Substitutions in an antibody Fv against thioredoxin

A tryptophan in a loop, just ahead of the Cys-Gly-Pro-Cys motif, is the landmark of this site. The target is a thioredoxin from unclassified Candidatus Fermentibacteria, possibly one domain of the full protein, and the binder is an antibody Fv. All structures and binding effects described here are computed predictions, not experimental measurements.

Target sequence: MALRKISGKELPAVTAVTDRFSLVDFSATWCGPCKMLHPVLEQVSGEMPDWDFYEIDIDQNQSEAAQYGIRGVPTLIVFKGGKEIDRLVGFRDKPSLLTQLQAIAFSAP

Starting design: VH: QVQLQESGPGLVKPSETLSLTCTVSGYFIDEENYWNWIRQPFGKGLEWMGYINYEGITNFNPSLKNRVTISRDTSKNQFSLKLSSVTAADTAVYYCARIDPDSGFAYWGQGTTVTVSS VL: DIQMTQSPSSLSASVGDRVTITCRASQDIFNTVNWYQQKPGKAPKLLIYYTNKLQSGVPSRFSGSGSGTDYTFTISSLQPEDIATYFCQQSFFLPFTFGGGTKLEIK

Predicted starting complex, target first:
């Protein structure tokens, strides 16, 4: 699986899938921690093939960033069936991210 | 070696438009990075005004109430600031600077003083 | 906007002293803080980025630490050439914002 860059207009459609989790990375190209997180997300996406992984640039999608309450980058939002399940703010390494995403999936209804 | 240099009038009348240009050498402004304007009133702190990036995308400090425009001329490797409707409060040293994603503002021009006075 | 509250606003110390400057962010900025030195009449110079990473060519007596909202900049043994004003700056969210500065003088 690969991290797919999307626009904010695409977000409702790609996150509406009911039988899969989606992770959306809200990022900016001026953001150093976002640059560090990108290869982590690429690796995690390869190890979690039953999840979908997306990236949205907040400067290109300012109204959608505001709509989802983005107040810093990176912000990762987990969706299922079009609903926000949880969010994670800031950088974390691969082991931490894997653990946190697995916990989110176990706790989801 | 990357160098940035500000140029423009040092004196601007109230209500007019302040206009400055940053000339970049040692790096092409359309290849990578973010090209910023930052100002500092005398004896005071630094205020980020906005940037133009390598693709021509701009972002501005909302505190400047849409008075700021940043543009570029890639054929001259320059980027420019316009600040409209200036007052005495806009008197400051103006810096152009480059921010890198892996670090902070590592490259600055020497600064140019702009005084707003009649 | 993310406010960066820097303290103290001024500081006098002797050569060889350990100097500590703090910045408090108005929200968690997840270590996205940079520190700058500015000498009179000069542009700021980047010393520390991402809380504790030393910029190339910067002496090792300069360091940074912190997390969450509270960040610290330290000069382990003050030198005469360290007379300057020091600023913190956050790059977690736009607009980028700077602390009010700490003017450092030698006794």
């Amino acid at each position: 699986m690969a991290l797919r860059k999307i626009s904010g207009k695409e977000l409702p459609a790609v996150t509406a899938v009911t039988d899969r989790f989606s992770l959306v990375d809200f990022s900016a190209t001026w953001c150093g921690p976002c640059k560090m997180l990108h290869p982590v997300l690429e690796q995690v996406s390869g190890e979690m093939p039953d999840w979908d992984f997306y990236e949205i640039d907040i400067d290109q999608n300012q109204s959608e960033a505001a709509q989802y309450g983005i107040r810093g980058v990176p912000t990762l939002i987990v969706f299922k069936g079009g609903k926000e399940i949880d969010r994670l703010v800031g950088f974390r390494d691969k082991p931490s991210l894997l653990t946190q995403l697995q916990a989110i999936a176990f706790s989801a209804p | 070696q990357v160098q940035l240099q500000e140029s423009g009038p040092g004196l601007v009348k109230p209500s007019e438009t302040l206009s400055l240009t940053c000339t970049v050498s040692g790096y092409f402004i359309d290849e990578e990075n973010y090209w910023n304007w930052i100002r500092q009133p005398f004896g005071k702190g630094l205020e980020w005004m906005g940037y133009i990036n390598y693709e021509g995308i701009t972002n501005f400090n909302p505190s400047l109430k849409n008075r700021v425009t940043i543009s570029r001329d890639t054929s001259k490797n320059q980027f420019s600031l316009k600040l409209s409707s200036v007052t005495a409060a806009d008197t400051a040293v103006y810096y152009c600077a480059r921010i890198d994603p892996d670090s902070g503002f590592a490259y600055w021009g020497q600064g140019t003083t702009v005084t707003v006075s009649s | 906007d993310i406010q960066m509250t820097q303290s103290p606003s001024s500081l006098s110390a002797s050569v060889g002293d350990r100097v500590t400057i703090t910045c408090r962010a108005s929200q968690d900025i997840f270590n996205t803080v940079n520190w700058y030195q500015q000498k009179p009449g000069k542009a700021p110079k980047l010393l520390i980025y991402y809380t504790n990473k030393l910029q190339s060519g910067v002496p090792s007596r300069f360091s940074g630490s912190g997390s969450g909202t509270d960040y610290t900049f330290t000069i382990s043994s003050l030198q005469p050439e360290d007379i300057a004003t020091y600023f913190c700056q956050q790059s977690f969210f736009l607009p980028f914002t700077f602390g009010g500065g700490t003017k450092l003088e030698i006794k």

Numbering runs sequentially along each chain, without an antibody numbering scheme. Binder residues are marked heavy or light.

In the starting design, heavy Tyr34, heavy Tyr51, light Leu94 and light Phe96 surround target Trp30. The heavy chain also reaches target Lys35, Asp59, Gln60 and Gln62. The light chain lies against target Pro33 and Met36 in a helix, the loop from Arg71 to Val73, and the patch at Val89 and Gly90. This design is the first running best.

Design 1 puts isoleucine in place of light Phe96, a CDR-L3 residue that rests against target Trp30. Under this variant, interaction with the target is predicted to be strongly disfavoured. No reliable bound arrangement emerges, so there are no new contacts to read. A branched aliphatic side chain is probably a poor replacement for a flat ring beside the indole.

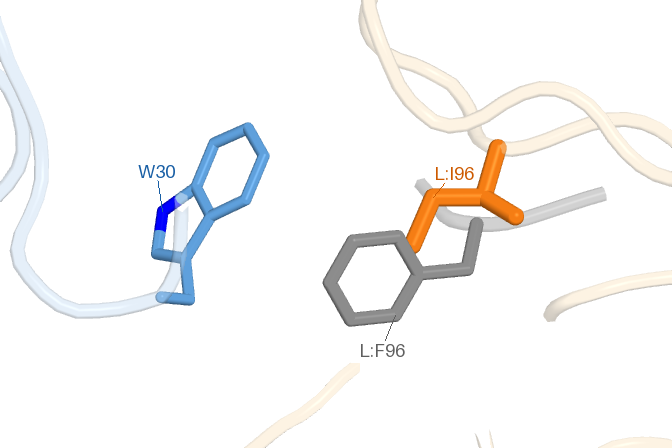
Isoleucine in place of light Phe96 near target Trp30, with the old side chain in gray, the new one in orange and the target in blue. Throughout, dashed lines are the polar contacts of just the one model drawn; a bond that most other predictions lack is treated as absent in the text.

Design 2 puts methionine in place of light Phe96, again removing the ring beside target Trp30. The predicted effect on binding is detrimental, though less so than with isoleucine. Methionine still touches the tryptophan. Its flexible chain may reach where isoleucine cannot while offering a poorer surface than phenylalanine.

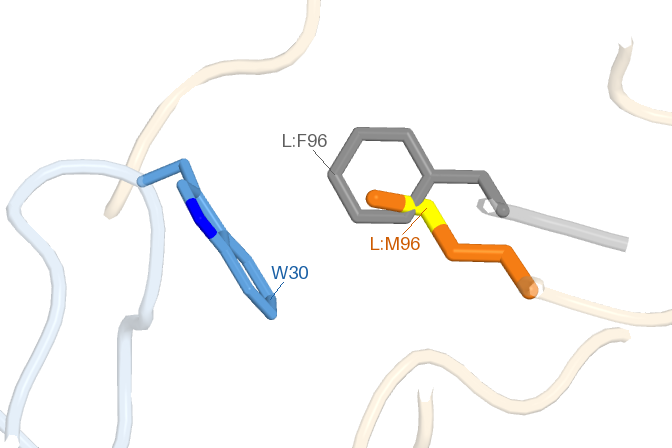
Methionine in place of light Phe96, with target Trp30.

Design 3 combines isoleucine in place of light Phe30, which lies on target Val89 and Gly90 from CDR-L1, with glycine in place of light Phe96, the neighbour of target Trp30. It is predicted to be a much weaker binder than the running best. The Fv cannot be placed on the target with confidence. Removing the side chain at light position 96 is a plausible cause, but the two substitutions cannot be judged separately.

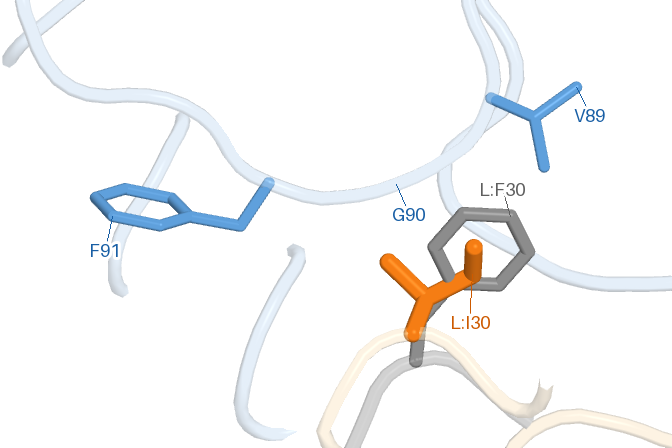
Isoleucine in place of light Phe30, with target Val89, Gly90 and Phe91.

Design 4 puts arginine in place of heavy Tyr51 in CDR-H2. The tyrosine leans on target Trp30 and hydrogen bonds to both that residue and target Asp59. With arginine, interaction is expected to be strongly disfavoured. The model finds no dependable pose. Arginine could in principle pair with the aspartate, but it probably cannot reproduce a rigid ring that holds a hydroxyl between two partners.

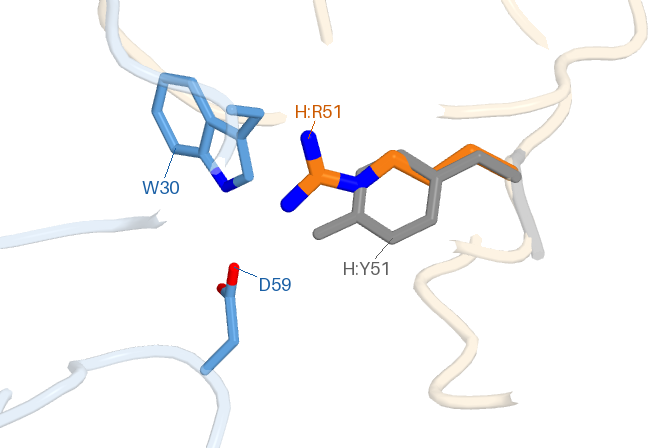
Arginine in place of heavy Tyr51, overlaid on the earlier design's pose, with target Trp30 and Asp59.

Design 5 puts serine in place of light Phe92 in CDR-L3. This phenylalanine contacts target Gly72, Val73 and Val89, and its backbone hydrogen bonds to that of Val73. The modelled effect on binding is severely detrimental, and the bound position becomes uncertain. Serine has the same backbone groups, so the likely problem is a small polar side chain at a largely nonpolar patch.

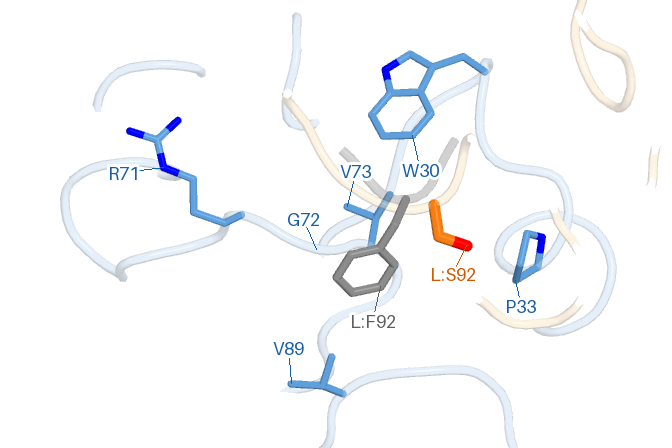
Serine in place of light Phe92, with target residues including Gly72, Val73 and Val89.

Design 6 puts isoleucine in place of heavy Tyr51, the partner of target Trp30 and Asp59. Against the running best, still the starting design, it is by far the weaker predicted binder. Again no trustworthy complex forms. Since neither positive charge nor hydrophobic bulk replaces tyrosine, the position seems to need the ring, the hydroxyl or both.

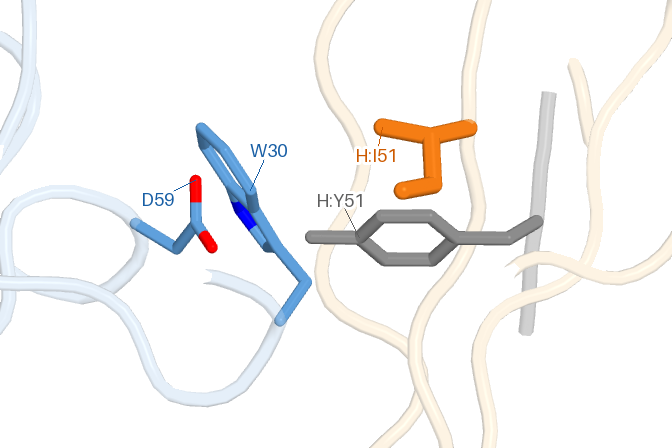
Isoleucine in place of heavy Tyr51, with target Trp30 and Asp59.

Design 7 combines phenylalanine in place of heavy Tyr54, which grazes target Thr29 from CDR-H2, with alanine in place of light Phe93, which meets target Ile58, Arg71 and Gly72 from CDR-L3. Under this pair, interaction is predicted to be strongly favoured, and both substitutions enter the running best. Heavy Phe54 still only grazes Thr29, while light Ala93 leaves Ile58 and keeps faint contact with Arg71 and Gly72. These contacts do not explain the gain. The light chain loop may settle more easily, or losing the hydroxyl may help the heavy chain, but neither substitution can take the credit alone.

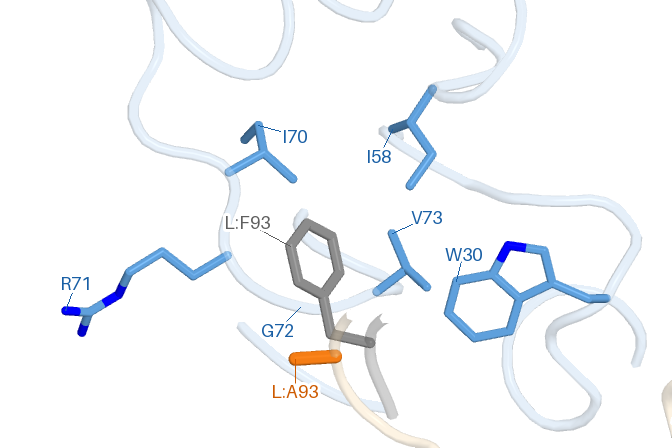
Alanine in place of light Phe93, with target residues including Ile58, Arg71 and Gly72.

Design 8 puts proline in place of light Phe96, which still rests on target Trp30 in the new running best. The computed effect on binding is highly detrimental. Proline makes no lasting contact with the target. Heavy Tyr51 also loses its hydrogen bond and packing with Trp30, and heavy Tyr34 no longer lies against target Thr29. The spread of damage suggests that the two chains hold the tryptophan jointly, although proline may also distort CDR-L3.

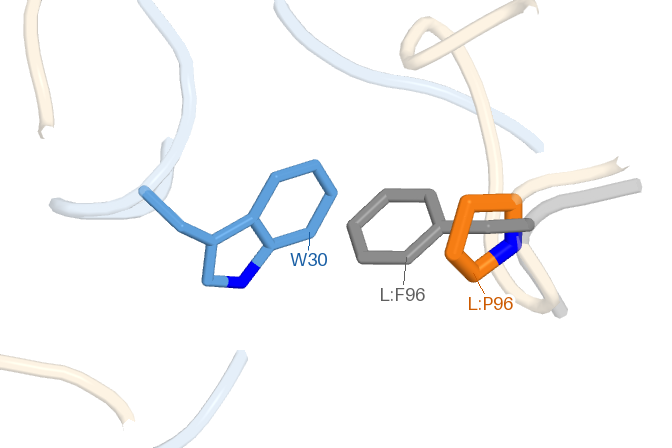
Proline in place of light Phe96, with target Trp30.

Design 9 combines phenylalanine in place of heavy Tyr34 with methionine in place of heavy Phe54. In the running best, the CDR-H1 tyrosine touches target Thr29, Trp30 and Asp59 and hydrogen bonds to the aspartate, while heavy Phe54 brushes Thr29. The variant is predicted to be the weaker binder. Heavy Phe34 keeps Thr29 and Trp30 but loses Asp59, which gains a hydrogen bond from heavy Asn59. Heavy Met54 still just brushes Thr29. With two changes at once, the decline cannot be assigned to the missing hydroxyl.

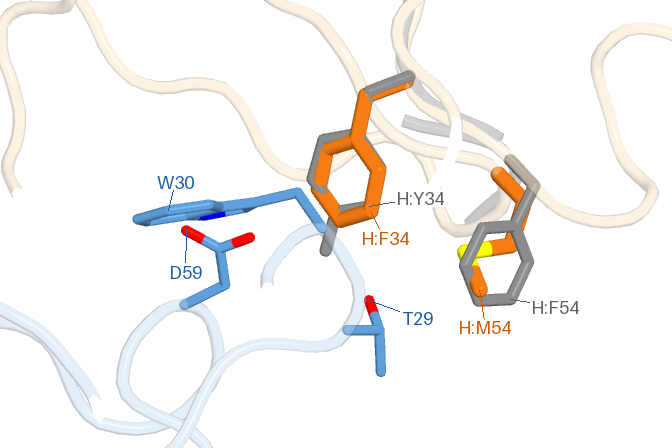
Phenylalanine in place of heavy Tyr34 and methionine in place of heavy Phe54, with target Thr29, Trp30 and Asp59.

Design 10 puts tyrosine in place of light Ala93, which scarcely reaches target Arg71 and Gly72. Under this variant, interaction is predicted to be favoured, and the tyrosine joins the running best. It sits against both residues. Light Phe92 also gains contact with target Gly90, and light Leu94 forms a backbone-to-backbone hydrogen bond with Arg71, suggesting that CDR-L3 is better seated. The gain in design 7 therefore does not imply that this position must be small.

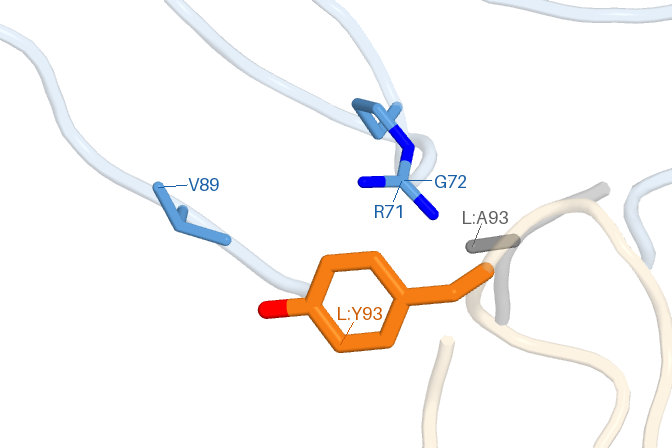
Tyrosine in place of light Ala93, with target Arg71, Gly72 and Val89.

Design 11 puts leucine in place of light Phe92, which now covers target Gly72, Val73, Val89 and Gly90 and retains its backbone bond to Val73. The predicted effect on binding is about neutral, and the running best keeps phenylalanine. Leucine preserves the hydrogen bond but not the packing. Given the result with serine in the starting design, a sizeable hydrophobic side chain may matter more than the ring's particular contacts, perhaps by supporting the backbone pairing.

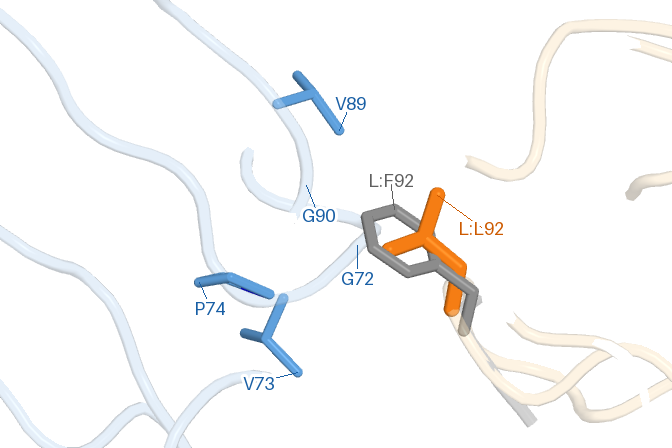
Leucine in place of light Phe92, with target Gly72, Val73, Pro74, Val89 and Gly90.

Design 12 puts glutamine in place of light Phe30, the ring over target Val89 and Gly90. Built from the running best, it is modelled as a far weaker binder. Glutamine touches the same two residues, while at target Thr29, heavy Tyr34 gains a hydrogen bond and heavy Phe54 loses contact. A polar amide probably pays to shed water against this nonpolar patch and gets little back. Keeping the same neighbours need not preserve the quality of an interaction.

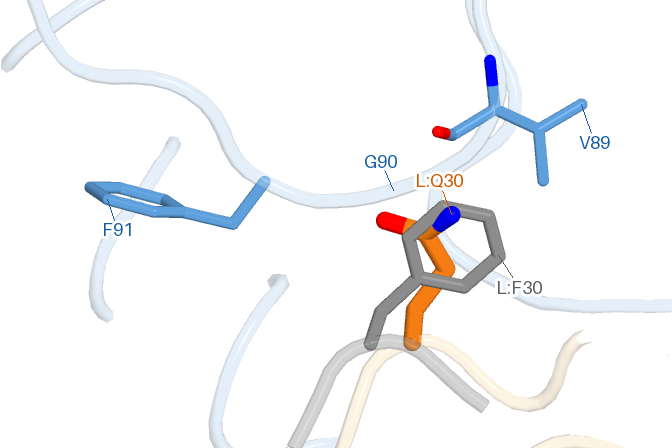
Glutamine in place of light Phe30, with target Val89, Gly90 and Phe91.

Design 13 puts valine in place of light Ile29, a CDR-L1 residue with no persistent target contact. Interaction is expected to be essentially unaffected, and isoleucine stays. Valine does not engage the target either, and shortening the side chain by one carbon presumably leaves the loop much as it is.

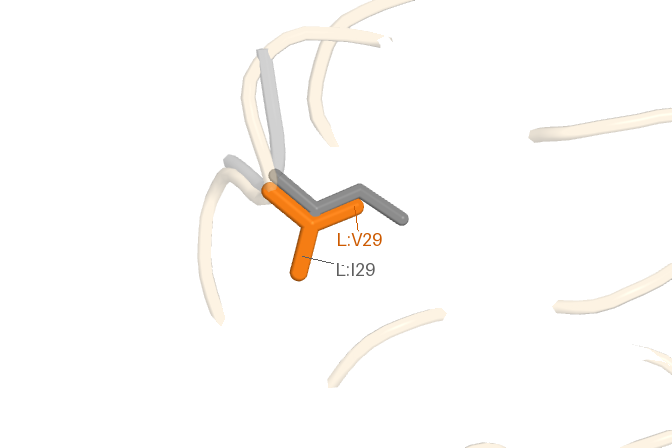
Valine in place of light Ile29, with no target residue near enough to be drawn.

Design 14 puts glutamine in place of light Tyr93, which lies along target Arg71 and Gly72. The computed effect on binding is detrimental. Glutamine keeps only Arg71. Light Phe92 loses target Gly90, and light Leu94 loses its backbone bond to Arg71. These are the same two neighbouring contacts that arrive with tyrosine in design 10, which supports the idea that tyrosine helps position the loop.

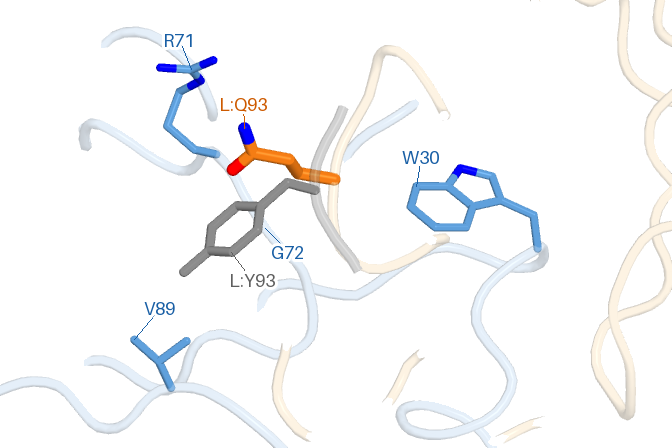
Glutamine in place of light Tyr93, with target Trp30, Arg71, Gly72 and Val89.

Design 15 puts valine in place of heavy Tyr34, which contacts target Thr29, Trp30 and Asp59 and hydrogen bonds to the aspartate. The variant is predicted to be the stronger binder and becomes the running best. Valine touches only Trp30, so the contacts alone do not account for the improvement. A compact side chain may ease crowding around the tryptophan. The tyrosine's hydrogen bond is evidently dispensable here, a further reason not to blame design 9 on its loss.

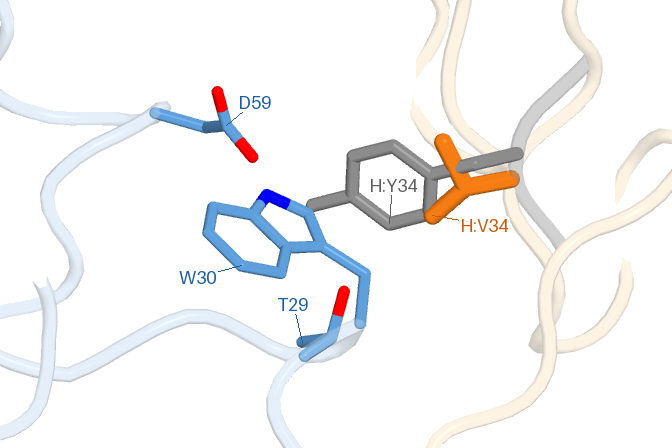
Valine in place of heavy Tyr34, with target Thr29, Trp30 and Asp59.

Design 16 puts glycine in place of light Leu94, the CDR-L3 residue that flanks target Trp30 and pairs with the backbone of target Arg71. Under this variant, interaction is predicted to be disfavoured, and leucine stays. The backbone bond survives, but the Trp30 contact goes, and heavy Asp102 no longer presses against target Lys35. The likely cost is lost hydrophobic cover for the tryptophan, perhaps with a looser loop.

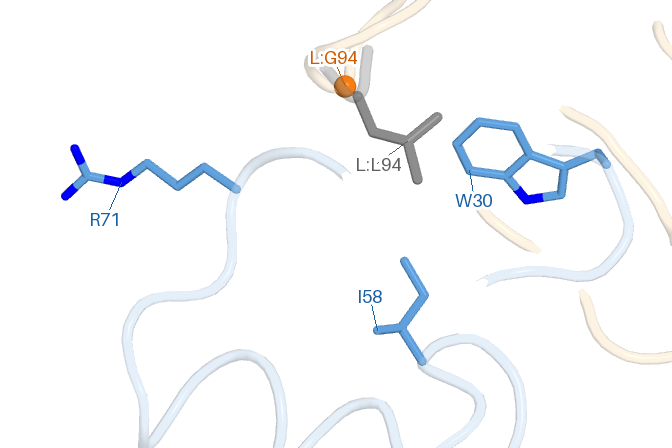
Glycine in place of light Leu94, with target Trp30, Ile58 and Arg71.

The best design overall is design 15, carrying valine in place of heavy Tyr34, phenylalanine in place of heavy Tyr54 and tyrosine in place of light Phe93. Its predicted binding is far better than that of the starting design, and its interface is modelled with confidence.

Final design: VH: QVQLQESGPGLVKPSETLSLTCTVSGYFIDEENVWNWIRQPFGKGLEWMGYINFEGITNFNPSLKNRVTISRDTSKNQFSLKLSSVTAADTAVYYCARIDPDSGFAYWGQGTTVTVSS VL: DIQMTQSPSSLSASVGDRVTITCRASQDIFNTVNWYQQKPGKAPKLLIYYTNKLQSGVPSRFSGSGSGTDYTFTISSLQPEDIATYFCQQSFYLPFTFGGGTKLEIK

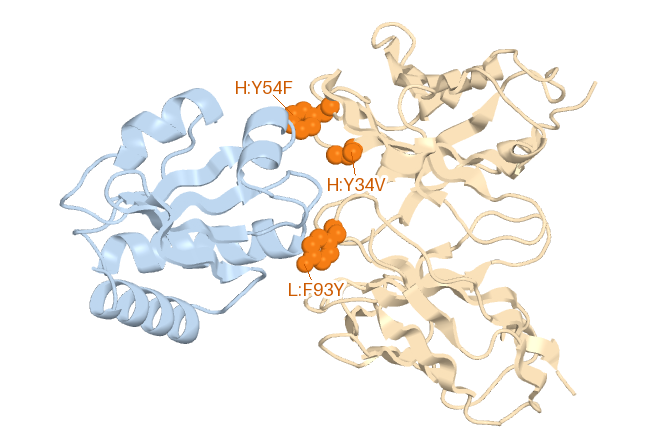
The whole final complex, with the target in pale blue, the binder in pale orange and the side chains that differ from the start as orange spheres.

The predictions favour a binder that encloses target Trp30 with both chains: phenylalanine at light 96, leucine at light 94, and tyrosine at heavy 51 bridging to target Asp59. At heavy 34 they prefer compact valine to tyrosine. Phenylalanine at heavy 54 belongs to the best design but is never tested alone. Also untested are that design's salt bridges, from heavy Asp102 to target Lys35 and from light Asp1 to target Arg71.

Along target Arg71 to Val73, the predictions favour backbone pairing with CDR-L3, supported by tyrosine at light 93 and either phenylalanine or leucine at light 92. Over target Val89 and Gly90 they favour phenylalanine at light 30. They count against nonaromatic replacements at heavy 51 and light 96, serine at light 92, glutamine at light 30 or 93, and glycine at light 94.